An aspartate on a strand of endoribonuclease YbeY, from Alphaproteobacteria, accepts hydrogen bonds from the backbone of a 72-residue minibinder. Around it lie other strand residues, short helices and loops.

Target sequence: MSDEPESTTFEIAVSVHDAAWLDALGDLEVRARSAVTTALGHLEVGGQPLEVSLVFTDDAEQRILNRDYRQSDRATNVLSFPNMADDAGTPAGLPRLLGDVVLARETIAREAAEQGKSLADHSTHLVVHGTLHLLGYDHDEAAEAAAMEALEIAILAALGIADPYAGDAAAARQAEGTNHG

Starting binder: MLEKLIQLFLKDPHLFIIANLIVIEILDRNEGDDEKIKKDMEEVVKIFKENGVSEKQIIRFKSNVEYFKKKR

Folding the sequences together gives this model.
Amino acid sequence: MSDEPESTTFEIAVSVHDAAWLDALGDLEVRARSAVTTALGHLEVGGQPLEVSLVFTDDAEQRILNRDYRQSDRATNVLSFPNMADDAGTPAGLPRLLGDVVLARETIAREAAEQGKSLADHSTHLVVHGTLHLLGYDHDEAAEAAAMEALEIAILAALGIADPYAGDAAAARQAEGTNHG
Amino acid sequence: MLEKLIQLFLKDPHLFIIANLIVIEILDRNEGDDEKIKKDMEEVVKIFKENGVSEKQIIRFKSNVEYFKKKR
């Protein structure tokens, strides 16, 4: 006899290190959980329980984490720290830990304003983006970037969020037109 | 180094990158000495329990010490 709750497949820890996030987005936790759940569900990632940690912090803490633990001193709106242990390292009965996604409030809020996006939509996109990185998606090459962006667009559409790259696609088309040789 | 990492982890036990760095520090400082590795691990587990770290996270931490020890 077993009765599995719907939420036992994905465990999502949401931590708010910067309380100003809650002032800006009262439904922050609900949105964040929905973003991760939708992303993982879209990718049909295993039947095993998974765990993701989301941390909503400020730019100051983000810079420290980026500098001290990513071996990069560049400001980033989102950091992903994939779990170092692979599947074989997961104790029996525990969910497989994918890792941490960390979001910097001030930078994300500024980007949202500059791009004409709500903070809710932009931060949701970055949660999805960070989650894909935990799963090993990357955008180092053009083909990889296109594939990752296509997944982001599809996942965000399921969340009712418009294509975050629409303006970038227009700029890219203009740049390619000028380089046509 | 270990004490600073423990204090950072205790601020938010869900920032899992810090837990993994604690594992690596235990292994680095006690290179190849299983008794010292076990001693350090048990001291950290004691601190985690005293500060309300969940049993799930303690089990994962102990498992990671063994996992990464074997990988060396």

The structures here are computed, so read every effect on binding as a prediction and not a measurement. Each step alters the incumbent, the best design so far, and is compared with it. All changes are in the binder, and the residues it contacts belong to the target.

## Step 1

Binder Leu15, in a loop, touches target Asp100. Phe16, in helix 2, lies against Glu51, Ser53 and Leu97, its backbone bonded to Asp100. What do you predict L15F and F16Y do to target engagement?

Probably stronger engagement, and this design becomes the incumbent. Phe15 also reaches His17, Val55, Leu65 and Val102, while Tyr16 adds a hydrogen bond to Glu51. Filling a largely hydrophobic patch and pairing a hydroxyl with a carboxylate may both help.

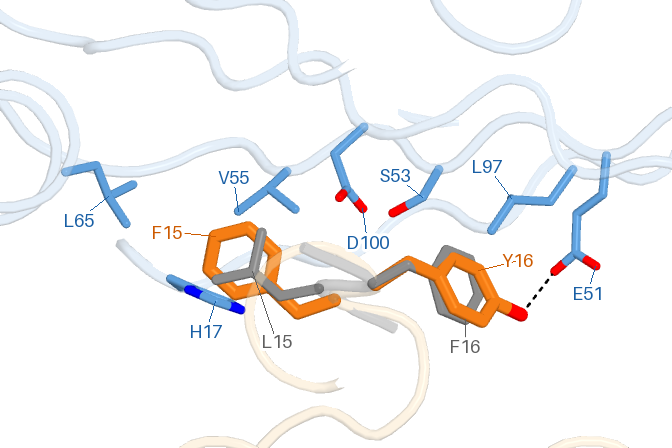
L15F and F16Y near target His17, Glu51, Val55 and Leu65, with old side chains gray, new ones orange and target residues blue. Only one of the repeated predictions is pictured each time, with dashes for its possible hydrogen bonds; the text follows the consensus of the predictions, so the two can differ.

## Step 2

Binder Ile17, in helix 2, rests on target Phe81 and bonds through its backbone to Asp100. Ser63, in helix 4, touches Pro91 and bonds to Gly89's backbone. Is a colleague right to expect poorer binding from I17G with S63A?

Yes, predicted binding is weaker. Gly17 loses Phe81 and Ala63 loses the hydrogen bond. New contacts from binder Leu5 and Leu8 to Tyr69 apparently fail to compensate.

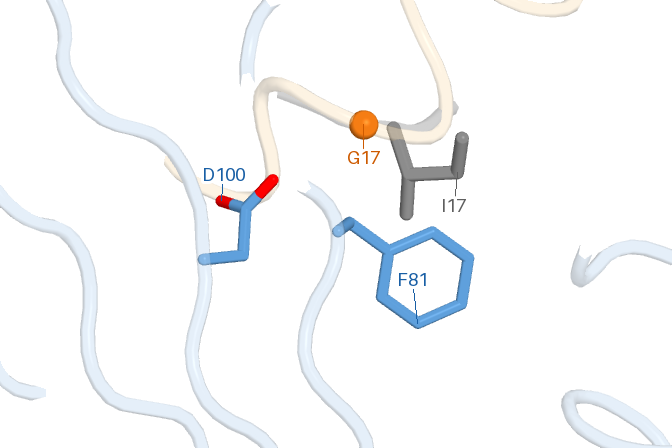
I17G beside target Phe81 and Asp100.

## Step 3

Binder Phe15 covers the target's Val55 patch, and Tyr16 bonds to Glu51. What happens to modelled affinity with F15H and Y16L?

It falls sharply. No reliable binding arrangement emerges, so contacts cannot explain it. Histidine may be too polar for the patch, and leucine cannot bond to Glu51.

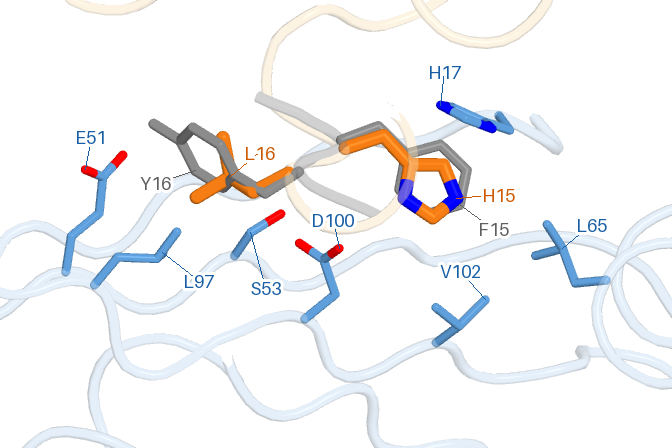
F15H and Y16L near target His17, Glu51, Leu65 and Leu97.

## Step 4

Binder Phe15 reaches target Leu65 and Val102, while Gln57, in helix 4, has no lasting contact. How would predicted binding shift with F15S and Q57N?

It would likely weaken greatly, and the binder's placement becomes uncertain. Small, polar serine is the likelier cause, though it is not tested alone.

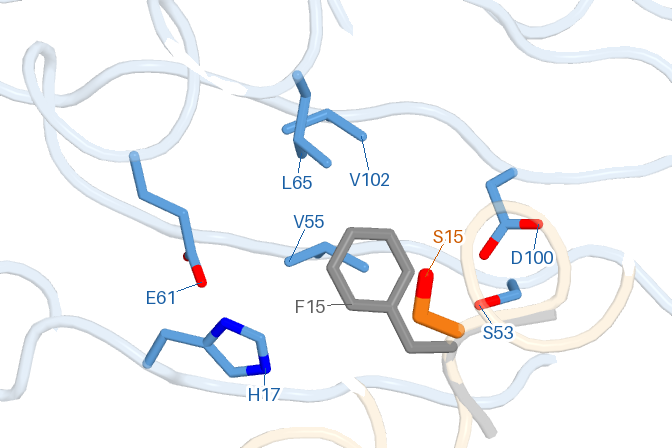
F15S near target Val55, Leu65 and Val102.

## Step 5

Binder Phe15 spans the hydrophobic patch, and Leu21, in helix 2, leans on target Tyr69. Would F15I with L21F make a weaker binder in the model?

Not weaker, just about equivalent, so the incumbent stays. Ile15 keeps only His17 and Val55, and Phe21 still meets Tyr69. A smaller hydrophobe may suffice at 15, or Phe21 may offset a loss.

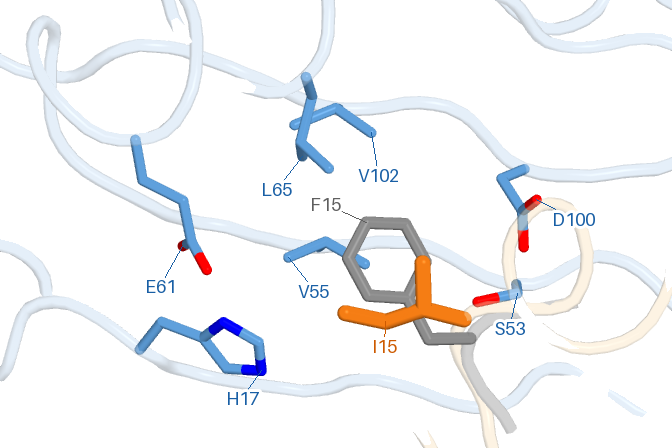
F15I near target His17, Val55 and Leu65.

## Step 6

Binder Tyr16 lies over target Glu51, Ser53 and Leu97. Lys56, in helix 4, forms salt bridges with Glu11 and Glu51 and touches Leu94. What is the predicted consequence of Y16R with K56R?

Decline, and a steep one. Arg16 gains a salt bridge to Glu51 but loses the ring's packing there and on Ser53, while Arg56 lets go of Glu51. Matching charge alone seems insufficient.

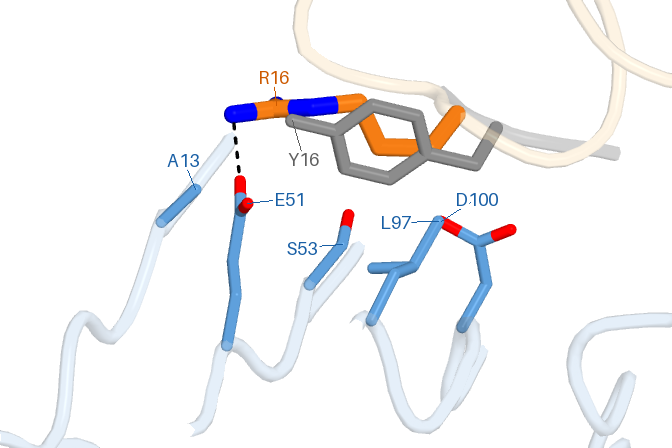
Y16R near target Glu51, Ser53 and Leu97.

## Step 7

Binder Asp12, in the loop, hydrogen-bonds to target Ser15 and His17, and Tyr16 to Glu51. What is your forecast for engagement after D12G and Y16Q?

Probably much weaker engagement, with no dependable model of the complex. Losing a carboxylate and a ring together may loosen this region, but there are no contacts to check.

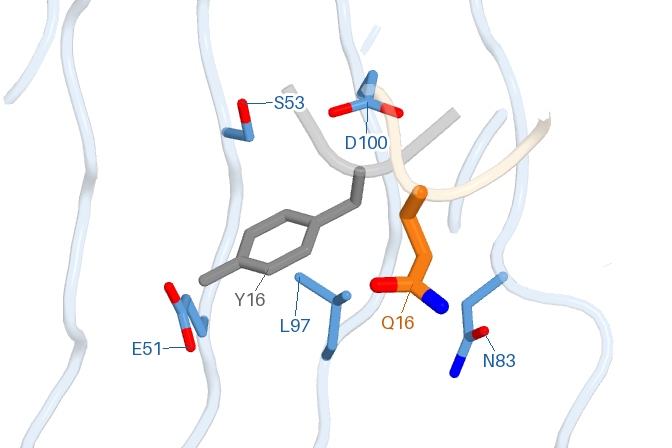
Y16Q near target Glu51, Ser53 and Leu97.

## Step 8

Binder Lys56 pairs with target Glu11 and Glu51. Arg60, also in helix 4, pairs with Glu51, touches Leu94 and Leu97, and bonds to Pro95's backbone. Does K56A with R60Y bind more poorly in the model, as a colleague suspects?

Yes, it does. Tyr60 keeps the Pro95 bond and leucine contacts and adds Pro91, and binder His14 gains a bond to Glu51. The salt bridges vanish, however, suggesting these acids favor positive partners.

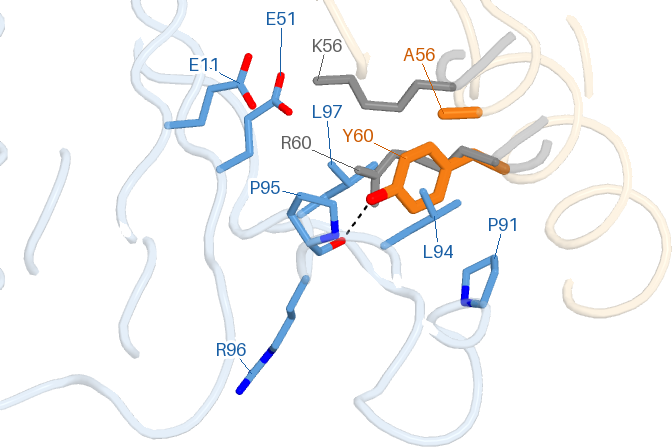
R60Y and K56A near target Glu11, Glu51, Leu94 and Pro95.

## Step 9

Binder Phe15 covers the Val55 patch, and Ile17 meets target Phe81. Where does computed affinity go with F15L and I17G?

Far down. Leu15 holds only Val55, and Gly17 again loses Phe81. The drop exceeds that of step 2, which also has Gly17, hinting that the ring at 15 matters.

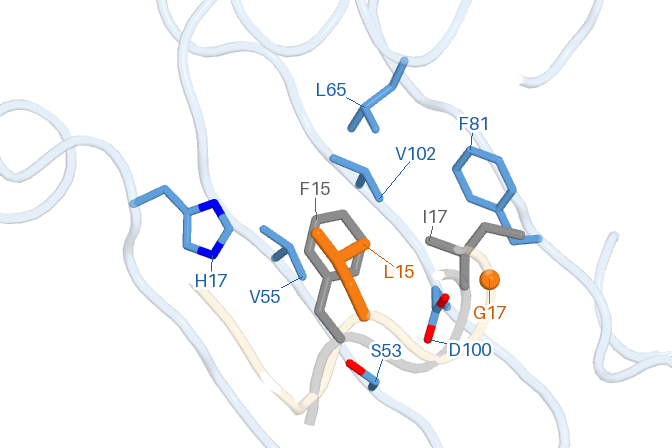
F15L and I17G near target Val55, Phe81 and Asp100.

## Step 10

Binder Phe15 sits against target Val55 and Leu65, and Tyr16 against Glu51 and Leu97. How would modelled binding respond to F15H and Y16H?

It would likely weaken drastically, and no trustworthy complex forms. As in steps 3 and 4, this accompanies a polar residue at 15, which probably suits the patch poorly.

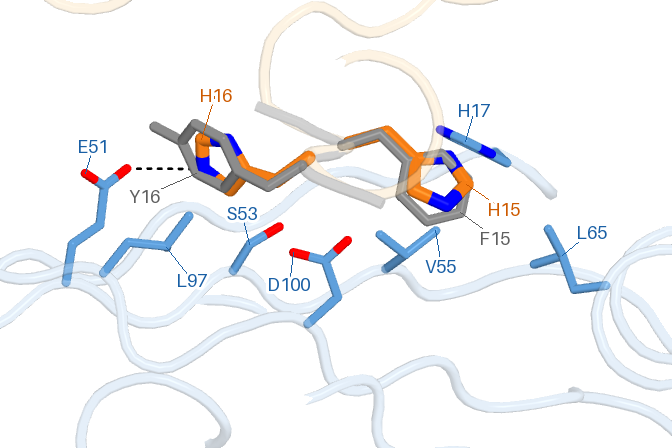
F15H and Y16H near target Glu51, Val55, Leu65 and Leu97.

## Step 11

Binder Ile17 contacts target Phe81, while Lys56 engages Glu11, Glu51 and Leu94. Might I17G with K56G be predicted to make a weaker binder?

Yes, a much weaker one. Gly56 forms no salt bridges and only grazes Leu94. Gly17 loses Phe81, and binder Phe15 trades His17 for that residue. Glycines may also destabilize their helices.

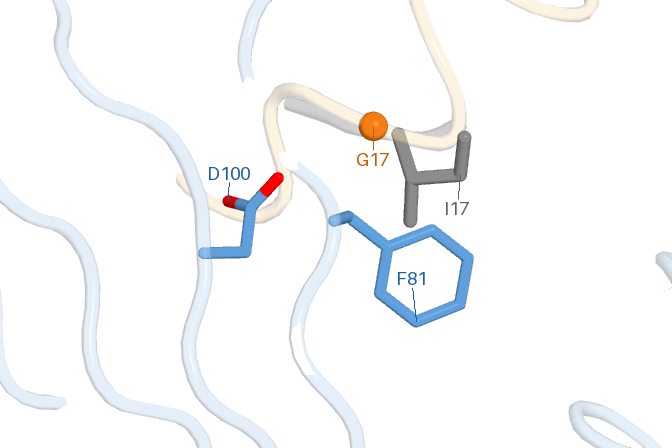
I17G next to target Phe81 and Asp100.

## Step 12

Binder His14, in the loop, touches target Ala13 and bonds through its backbone to Ser53. Tyr16 covers Glu51, Ser53 and Leu97. Which word describes the predicted effect of H14V with Y16S?

Decline. Val14 keeps the backbone bond but swaps Ala13 for target Ser15. Ser16 loses Glu51 and Ser53, though a new hydrogen bond to Asp100 may cushion the loss.

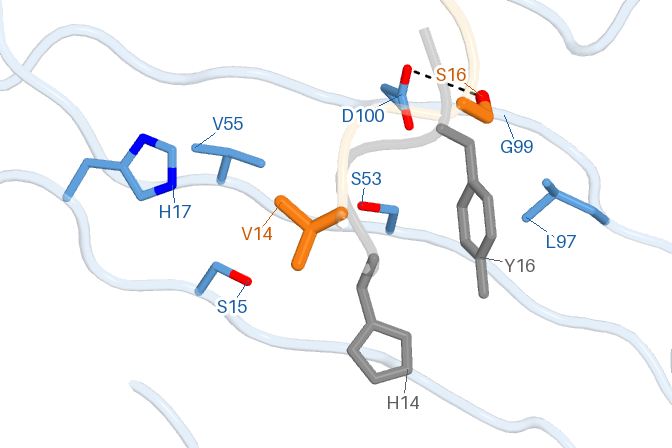
Y16S and H14V near target Ser15, Ser53, Leu97 and Asp100.

## Step 13

Binder Asp12 bonds to target Ser15 and His17, and Arg60 pairs with Glu51. What do you expect of engagement after D12L and R60Y?

Probably far weaker engagement. Leu12 touches His17 without hydrogen bonding, and Tyr60 again forfeits the salt bridge. The drop exceeds that of step 8, which suggests Asp12 contributes.

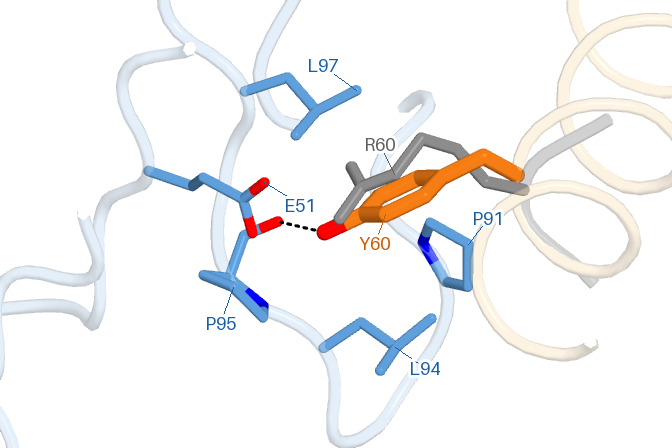
R60Y near target Glu51, Pro91, Leu94 and Pro95.

## Step 14

Binder Tyr16 bonds to target Glu51, and Asn20, in helix 2, touches Met84. A colleague predicts poorer binding for Y16H with N20Y; do you agree?

No, predicted binding is stronger, and this becomes the incumbent. His16 keeps the Glu51 bond and Leu97 contact with less packing. Tyr20 meets Met84, which binder Ile24 stops touching. An aromatic ring may suit methionine better, though neither change is isolated. His16's success here also casts suspicion on His15 in step 10.

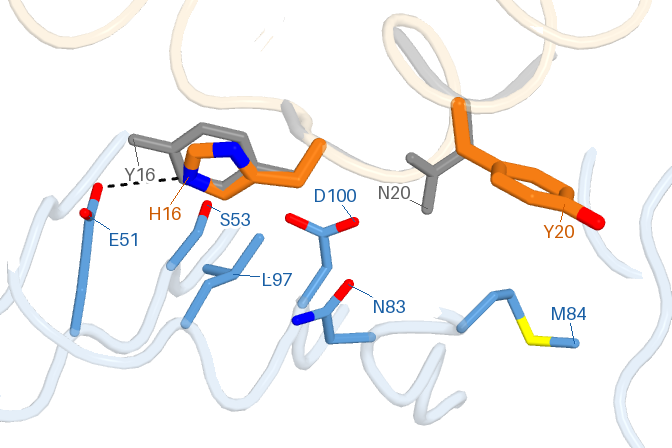
Y16H and N20Y near target Glu51, Met84 and Leu97.

## Step 15

Binder Asp12 bonds to target Ser15 and His17, while Asn64, in helix 4, just brushes Ala85 and Gly89. What becomes of predicted affinity with D12A and N64I?

It falls steeply. Ala12 loses the hydrogen bonds, and Ile64 finds no stable partner. Binder Ser63 and Tyr67 also lose their bonds to Gly89 and Asp86. These losses seem to outweigh new bonds from Tyr20 to Asn83 and Tyr67 to Met84's backbone.

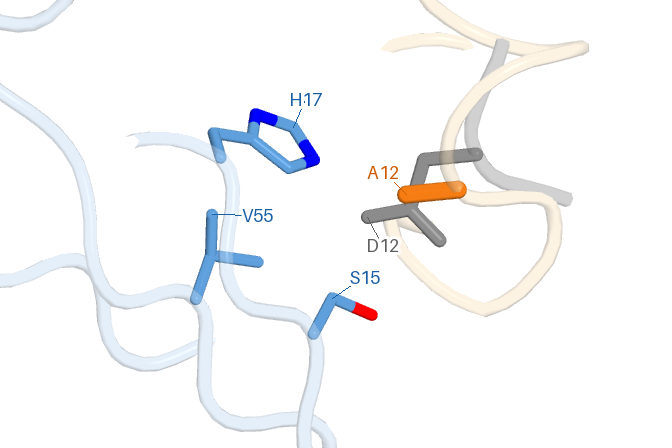
D12A near target Ser15 and His17.

## Step 16

Binder Arg60 engages target Glu51 and Pro95, and Phe68, in helix 4, rests on Met84 and Ala85. Which way would R60M and F68L move modelled binding?

It would likely weaken considerably. Met60 touches only Pro91, Leu68 has no persistent contact, and binder Tyr67 loses its bond to Asp86's backbone. Helix 4 probably suffers from losing both charge and packing.

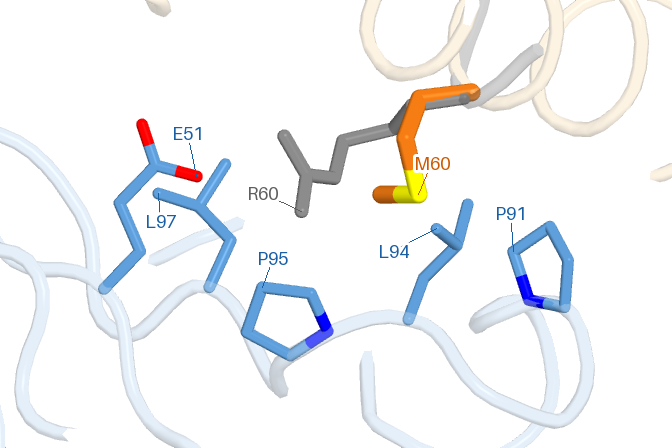
R60M near target Glu51, Pro91 and Pro95.

## Step 17

Binder His14 touches target Ala13, and Arg60 links Glu51 with Pro95's backbone. Would H14R with R60K give a weaker binder in the prediction?

Yes, far weaker, even though Arg14 adds bonds to target Ser15 and Val14's backbone. Lys60 keeps Glu51 but loses Pro95 and Leu97, and binder Lys56 loses Glu51. Arginine's broad, branched tip may matter at 60 beyond its charge.

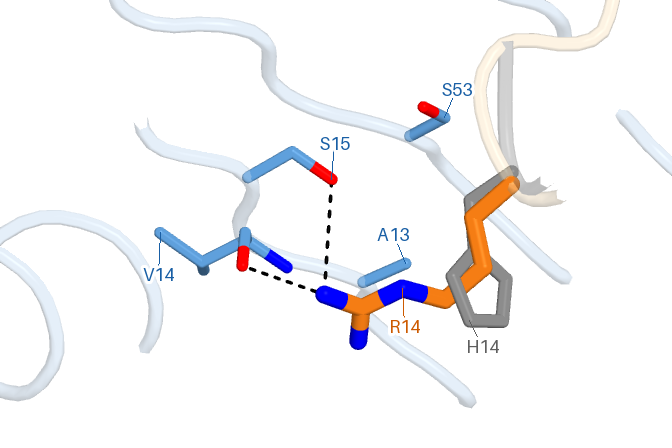
H14R near target Ala13, Val14, Ser15 and Ser53.

## Step 18

Binder His16 bonds to target Glu51 and touches Leu97, and Leu21 leans on Tyr69. What verdict fits the predicted effect of H16Y with L21Q?

Improvement, and both changes are kept. Tyr16 regains its packing on Glu51 and Ser53. Gln21 stays on Tyr69, which binder Ile17 and Ile18 now touch too. Either the restored ring or the closer fit around Tyr69 could be responsible.

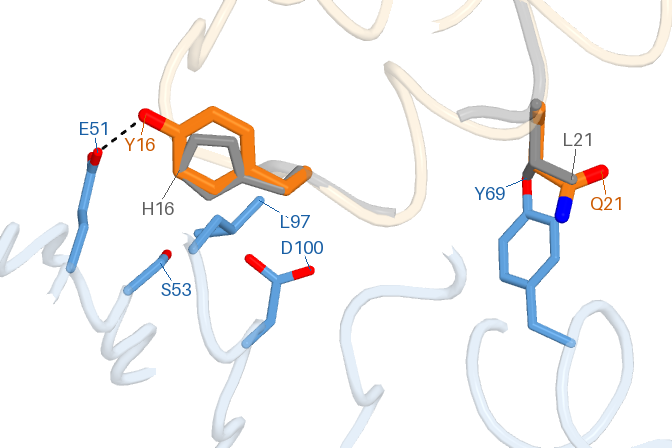
H16Y and L21Q near target Glu51, Ser53 and Tyr69.

## What the target favors

The step 18 design is the best overall. It carries L15F, F16Y, N20Y and L21Q, and is predicted to bind far better than the start, with a confidently modelled interface.

Final binder: MLEKLIQLFLKDPHFYIIAYQIVIEILDRNEGDDEKIKKDMEEVVKIFKENGVSEKQIIRFKSNVEYFKKKR

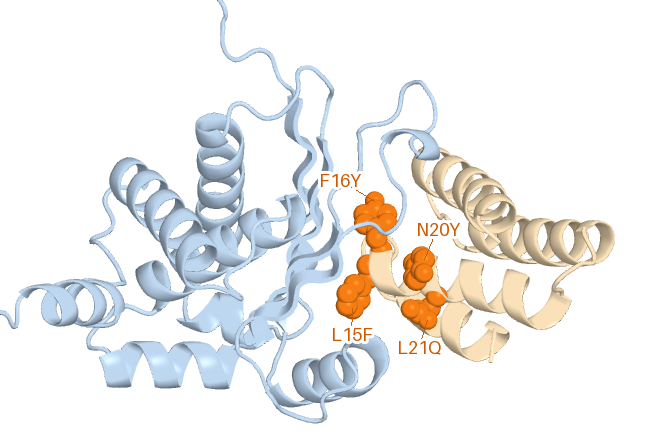
The final complex, with the target pale blue, the binder pale orange and side chains that differ from the start as orange spheres.

Because the changes come in pairs, each preference is an inference. In the binder's loop and helix 2, the predictions favor Asp12 for bonding to target Ser15 and His17, and a sizeable hydrophobe at 15, especially phenylalanine, against Val55, Leu65 and Val102. Position 16 suits a ring that can bond to Glu51, preferably tyrosine. Ile17 covers Phe81, and Tyr20 covers Met84. Backbone bonds from binder positions 16 and 17 to Asp100, and from 14 to Ser53, run beneath this packing. Position 21 appears tolerant beside Tyr69.

In helix 4, they favor Lys56 and Arg60 facing target Glu11 and Glu51, with Ser63, Tyr67 and Phe68 along the stretch from Met84 to Pro91.

They argue against polar residues at 15, glycine at 17 or 56, removing the carboxylate at 12, and replacing Arg60, even with lysine.